The target is a STAS/SEC14 domain-containing protein from Flavobacteriia, possibly a single domain of it: MINQLESKKENTLIYEFSEFITQYDIKKIEKDIEKVLKNRDKVNLMLYVHVEGENIASFVEEFRAGIKYWNKLNKIAYIGKKEKWARWVVIDNFFTKFKEKYFELDDIERAWKWLNE

The starting design is a minibinder of 85 residues: GLRAVLGKMNPEELKHMNAFLRRLSSFIAKNGLTNDQIISMLNEFIDFLKEYIKEQGDKLPPATIRFVRYMKQALEALVEETKAQ

The two are predicted to dock like this:
Amino acid sequence: MINQLESKKENTLIYEFSEFITQYDIKKIEKDIEKVLKNRDKVNLMLYVHVEGENIASFVEEFRAGIKYWNKLNKIAYIGKKEKWARWVVIDNFFTKFKEKYFELDDIERAWKWLNE
Amino acid sequence: GLRAVLGKMNPEELKHMNAFLRRLSSFIAKNGLTNDQIISMLNEFIDFLKEYIKEQGDKLPPATIRFVRYMKQALEALVEETKAQ
Repeated sequence: MINQLESKKENTLIYEFSEFITQYDIKKIEKDIEKVLKNRDKVNLMLYVHVEGENIASFVEEFRAGIKYWNKLNKIAYIGKKEKWARWVVIDNFFTKFKEKYFELDDIERAWKWLNE
Repeated sequence: GLRAVLGKMNPEELKHMNAFLRRLSSFIAKNGLTNDQIISMLNEFIDFLKEYIKEQGDKLPPATIRFVRYMKQALEALVEETKAQ
């Protein structure tokens, strides 16, 4: 399940992932990305990760989204324990330019600083 | 097979492919997927890559399309290896 949090930046989408993730959670993020892209070239994500797991369909949808948006994502900040976060990585530094960085829960201001560099 | 396709990739392509393969392996193990479930999931990846190449192939940098084609081939080889188990 995801819960979208209020963001102080139009180009930055913020979500909290908890319990179990399904493909519908990932599709919600895709729709929100498309809305931001109407007025912006790139999107940042800030993701609070507290998940216990995900199903096959969510894993497939993460793969699809990672490929689809590799040129439209700028930076992804993961907040929480790194081993809890599932991610899809096809091309992260050479072809797509989007970057990923992990932050602890008490490092939120550092995450914001990094996202806006 | 899979090793042959990986042998065609350059170091940067291998880095990304190996990262994906590690995540794939972890997901399979954590969720206890059967061979039929693994094959079904891999075919969804392959079908998506096929359509992506068809729809976006001439709009993307050649190096990007090259990697996506190799990824598709690697996943196809993995399906065949999984069927052989």

The site comprises a helical stretch of the target bearing I56, F59, V60, F63 and I67, with charged residues such as E62 and R64 alongside, and nearby surface that includes W70 and residues 87 to 97. The binder faces it with helices 2, 3 and 4. All structures and binding outcomes here come from prediction, and none from measurement.

Each round alters the binder and compares it with the baseline, the best design so far.

## Round 1: positions 16 and 27

Changing H to Y at position 16 and F to V at position 27, both in helix 2, is computed to be unfavorable. Y16 trades a hydrogen bond to target D92 for one to T96. F27 lies across target E54, N55, I56 and F59, whereas the small valine reaches only F59. That lost coverage is a plausible cost, though either change could be responsible.

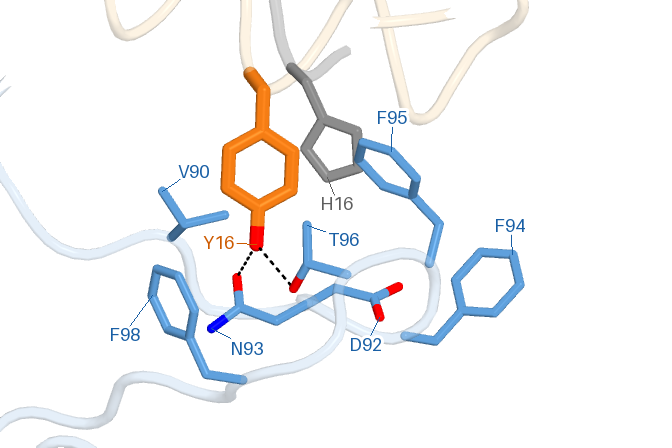
H to Y at position 16 near target D92 and T96, with the old side chain gray, the new one orange and target residues blue. Each close-up shows one of several predicted models, with close polar atoms joined by dashes; the description keeps to bonds found in a majority of the models.

## Round 2: positions 23 and 45

With R to L at position 23 in helix 2 and F to Y at position 45 in helix 3, the modelled interface deteriorates. R23 forms salt bridges with target E54 and E62 and a hydrogen bond to the R87 backbone. Leucine can do neither and meets only target V90. Y45 keeps its neighbors, target F59, V60 and F63, but brings a hydroxyl into nonpolar surroundings, which may add to the penalty.

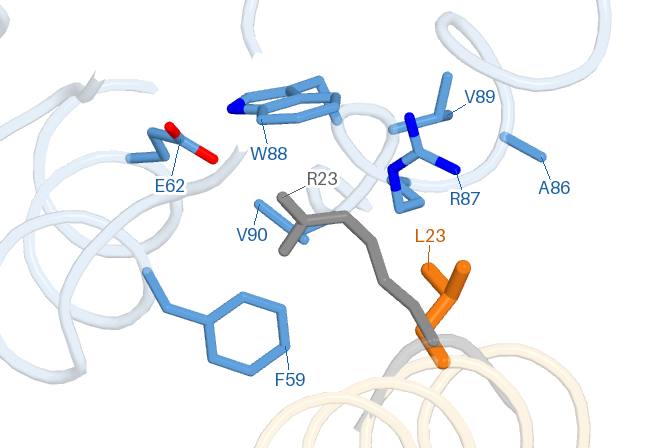
R to L at position 23, with target F59, E62, R87 and V90.

## Round 3: position 45

On its own, F to M at position 45 outperforms the baseline in silico. Methionine stays against target V60 and F63 but leaves F59, and elsewhere binder P61 reaches target W70. Added contact at position 45 cannot explain the gain; perhaps a flexible hydrophobic chain fits between the helices more comfortably than a rigid ring. M45 is carried forward.

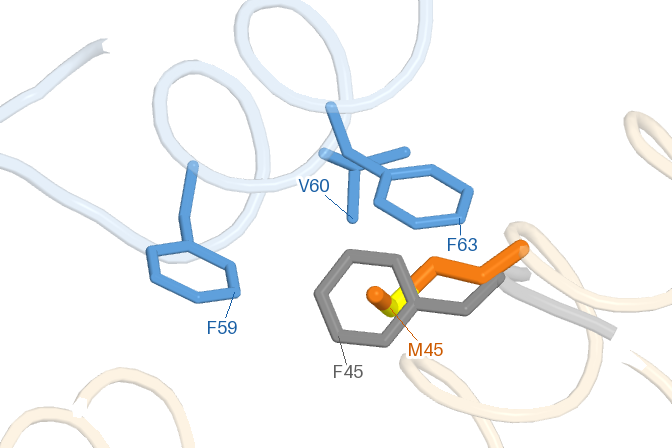
F to M at position 45, with target F59, V60 and F63.

## Round 4: position 70

In helix 4, Y to L at position 70 is predicted to be tolerated, with no clear gain. Neither side chain makes lasting contact with the target. Binder M41 and F48 pick up target F59 and K68, respectively, to little effect, and Y70 stays.

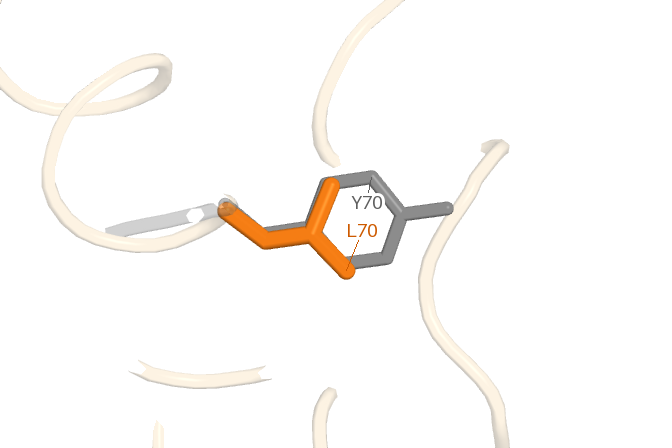
Y to L at position 70, with no target residue close enough to draw.

## Round 5: position 71

Changing M to Q at position 71, also in helix 4, leaves the computed outcome about the same. Both residues rest against target F63. Glutamine is polar at its tip but similar in length, which may be enough to preserve this contact. The baseline keeps M71.

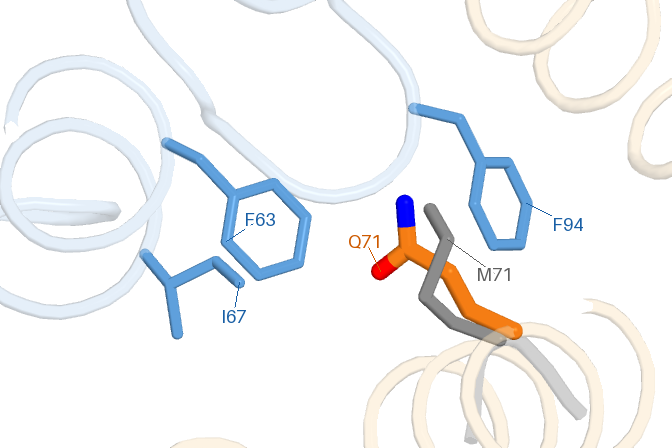
M to Q at position 71, with target F63, I67 and F94.

## Round 6: positions 44 and 48

The design with E to L at position 44 and F to M at position 48, both in helix 3, is expected to be a weaker binder. L44 exchanges a salt bridge with target R64 for contact with V60. M48 keeps target F63 and R64 but moves from I67 to V60, which binder M45 no longer touches. The missing charge pair and the missing ring are both candidate causes.

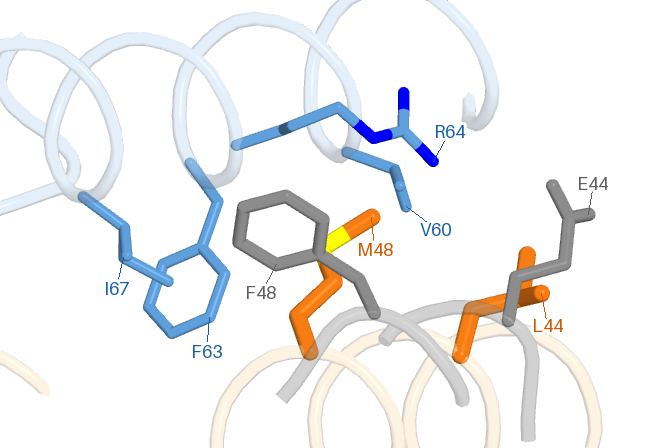
E to L at position 44 and F to M at position 48, with target V60, F63, R64 and I67.

## Round 7: positions 30 and 44

Together, K to N at position 30 in helix 2 and E to Q at position 44 are neutral in silico. N30 removes a positive charge from beside the positive target R87, while Q44 gives up the salt bridge and only grazes target V60 and R64. Either both effects are small or they cancel. The salt bridge thus looks dispensable, which casts more suspicion on position 48 in round 6. Neither change is kept.

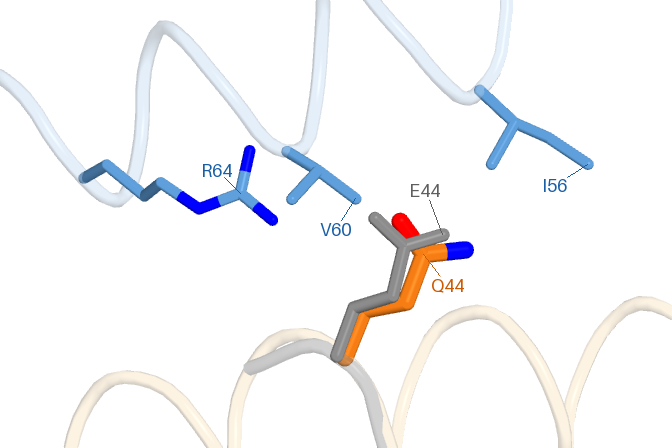
E to Q at position 44, with target V60 and R64.

## Round 8: positions 16 and 48

Combining H to R at position 16 with F to S at position 48 is predicted to be damaging. H16, which touches target F94 in this baseline, gives way to an arginine that also reaches N93 and T96. S48 hydrogen bonds to target R64 but abandons the packing against F63 and I67. A small polar residue probably cannot replace a ring there, although the arginine may share the blame.

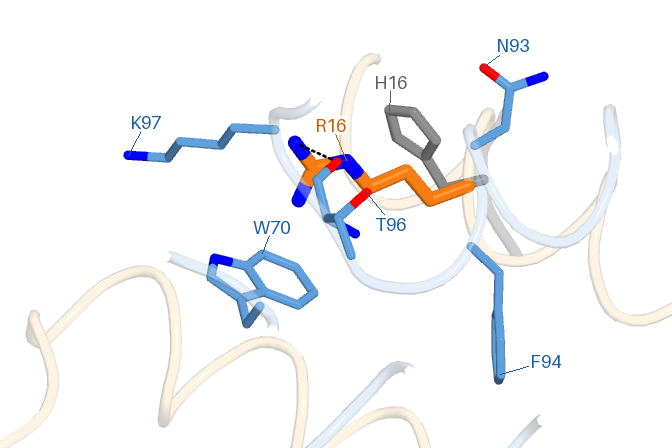
H to R at position 16, with target N93, F94 and T96.

## Round 9: position 49

L to H at position 49, in helix 3, underperforms in silico. Histidine touches target F63 just as leucine does, but the neighboring binder F48 loses that contact. The likely explanation is that a polar ring is costly to bury in this hydrophobic patch and disturbs the packing beside it.

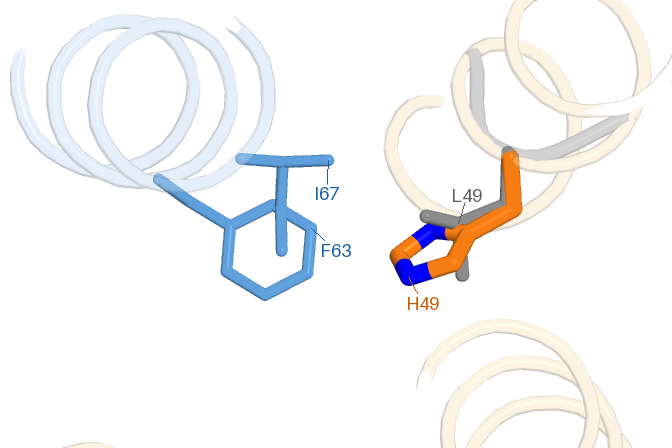
L to H at position 49, with target F63 and I67.

## Round 10: positions 9 and 16

With M to A at position 9, in a loop, and H to D at position 16, the modelled interface improves. The binder shifts on the target. Where histidine touched target F94, D16 lies against W70 and T96 and hydrogen bonds to T96 and to the backbone of T96 and K97. A short carboxylate is well suited to accepting such bonds from a loop. Binder F20 also gains target F94 and F95, and binder R23 gains F94.

Position 9 has no lasting target contact before or after, so the aspartate is the likelier cause, but the changes are not tested separately. Both enter the baseline.

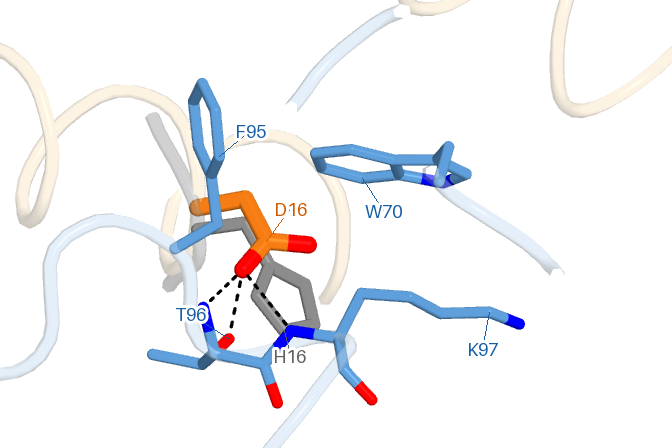
H to D at position 16, with the old binder laid onto the new pose beside target W70, F95, T96 and K97.

## Round 11: positions 16 and 45

Changing D to H at position 16 and M to L at position 45 is computed to be unfavorable. Histidine bonds to the backbone of target N93 in place of T96 and K97, and binder F20 loses target F95. In the current pose M45 reaches target F59 as well as V60 and F63, while leucine misses F59. The result fits a role for D16 without isolating it.

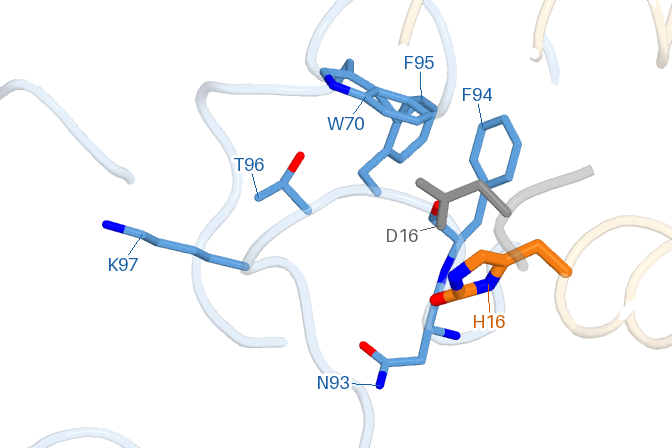
D to H at position 16, with target N93, F94, T96 and K97.

## Round 12: position 29

A to R at position 29, in helix 2, makes no appreciable difference in silico. Neither residue engages the target, so the added charge presumably faces solvent. Binder K30 loses its contact with target W88 at no evident cost. A29 remains.

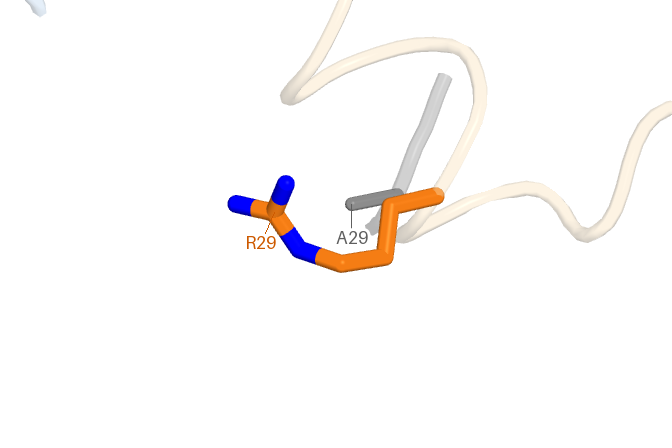
A to R at position 29, with no target residue near enough to show.

## Round 13: positions 24 and 67

The pair L to E at position 24 in helix 2 and F to Y at position 67 in helix 4 is predicted to be severely damaging. E24 still meets target F59, and Y67 still meets target W70 and F95, but the binder shifts and its D16 loses hold of target T96. Burying a carboxylate against a phenylalanine is the likeliest cause, since the charge sheds water without gaining a partner. The new hydroxyl may contribute too.

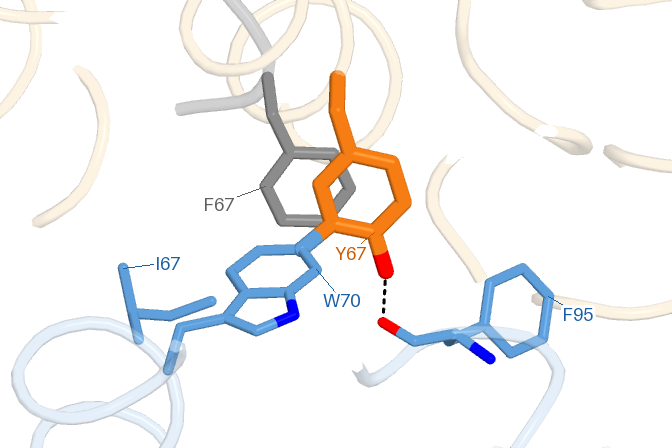
F to Y at position 67, with target I67, W70 and F95.

## Round 14: positions 49 and 64

The modelled interface deteriorates with L to F at position 49 and T to V at position 64 in helix 4. F49 touches the same target residues as leucine, F63 and I67, though its bulk may crowd them. V64 stays on target W70 but lacks the hydroxyl that bonds to N71. Binder D16 also loses hydrogen bonds to the target loop, suggesting that the disturbance spreads.

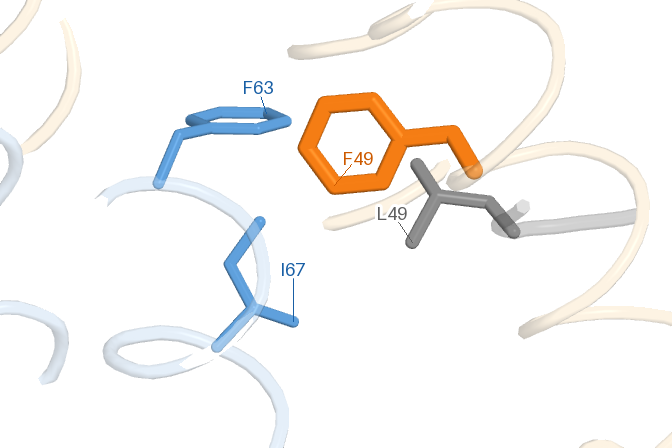
L to F at position 49, with target F63 and I67.

## Round 15: positions 45 and 75

A design carrying M to L at position 45 and L to M at position 75 in helix 4 underperforms in silico. M75 packs against target F63, which leucine only brushes, but L45 again falls short of target F59. Binder D16, F20 and T64 each lose contact as well. With round 11, this suggests that branched leucine fits position 45 less well than methionine, although it is never tried alone.

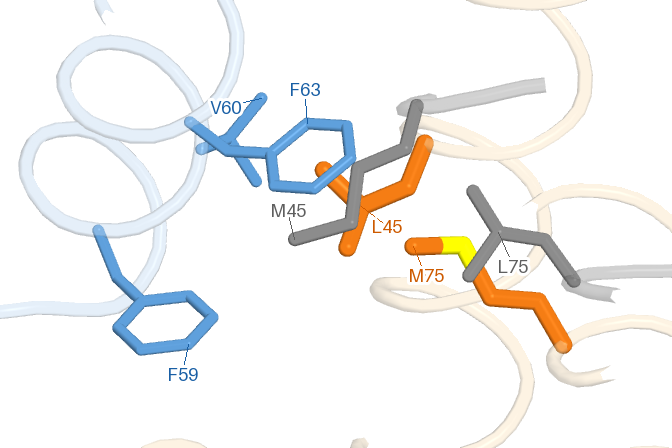
M to L at position 45 and L to M at position 75, with target F59, V60 and F63.

## Round 16: position 82

T to V at position 82, near the end of helix 4, is predicted to be tolerated but brings no advantage. The residues are similar in shape and neither holds a contact with the target. T82 is retained.

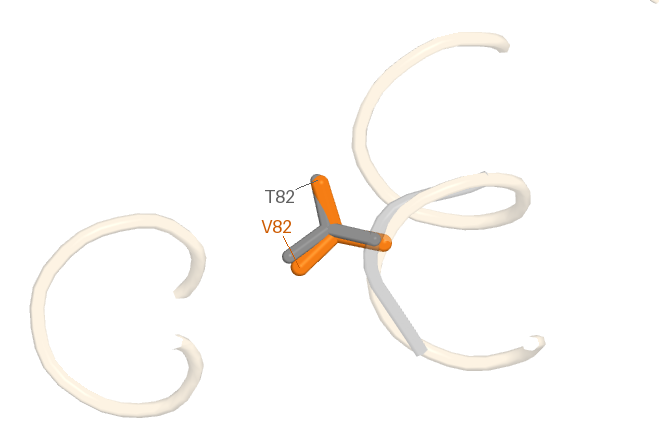
T to V at position 82, with no target residue within drawing range.

## Round 17: positions 22 and 27

Changing R to I at position 22 and F to L at position 27, both in helix 2, is expected to give a weaker binder. Position 22 loses only a glancing contact with target D92. L27 keeps target E54 and F59 but releases N55 and I56. As in round 1, a smaller side chain covers less of this surface, which points toward position 27 without proving it.

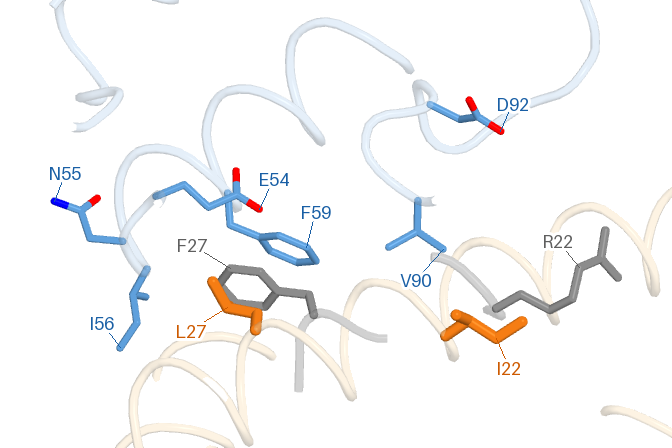
R to I at position 22 and F to L at position 27, with target E54, N55, I56, F59 and D92.

## Round 18: positions 16 and 52

D to R at position 16 with Y to N at position 52 in helix 3 is computed to be unfavorable. Arginine rests on target F95 and T96 but makes none of the aspartate's hydrogen bonds, as expected of a donor replacing an acceptor. The shorter N52 keeps target I67 and loses K68. Either loss could account for the result.

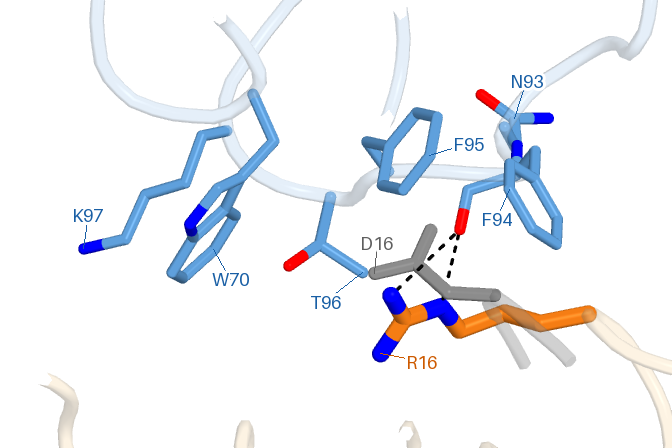
D to R at position 16, with target W70, F95, T96 and K97.

## The resulting design

The best design overall is the baseline from round 10: GLRAVLGKANPEELKDMNAFLRRLSSFIAKNGLTNDQIISMLNEMIDFLKEYIKEQGDKLPPATIRFVRYMKQALEALVEETKAQ

It differs from the start by M to A at position 9, H to D at position 16 and F to M at position 45. Its interface is modelled with confidence, and it far outperforms the starting design in silico.

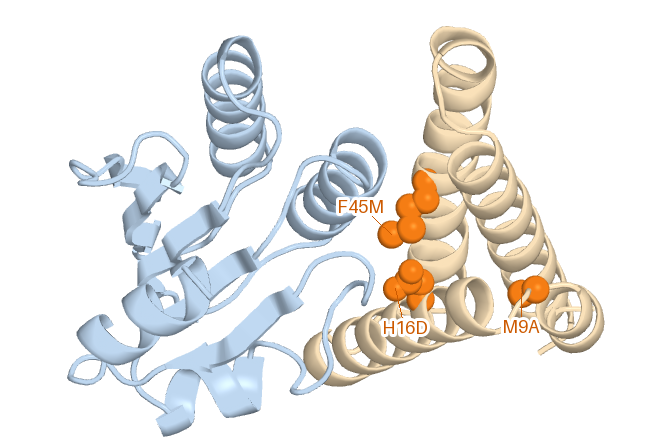
The whole final complex, with the target pale blue, the binder pale orange and the side chains that differ from the start as orange spheres.

## What this target wants

The predictions favor a hydrophobic center with polar anchors around it. Target I56, F59, V60, F63 and I67 are covered by binder L24, F27, M41, M45, F48 and L49, while binder F20 and F67 extend the packing to target F95. The clearest preferences, from single changes, are methionine over phenylalanine at position 45 and leucine over histidine at position 49. Paired changes suggest keeping broad aromatic side chains at positions 27, 48 and 52.

At the edges, the models favor aspartate at binder position 16 to accept hydrogen bonds from target T96 and K97, arginine at 23 to pair with target E54 and E62, and threonine at 64 to bond with target N71. These preferences also rest on paired changes. Binder positions 29, 70 and 82 tolerate the substitutions tried, as does 71, and the salt bridge from position 44 appears optional.

The computed outcomes argue against shrinking the aromatic residues, crowding position 49 or putting a polar ring there, and above all placing a charge against target F59.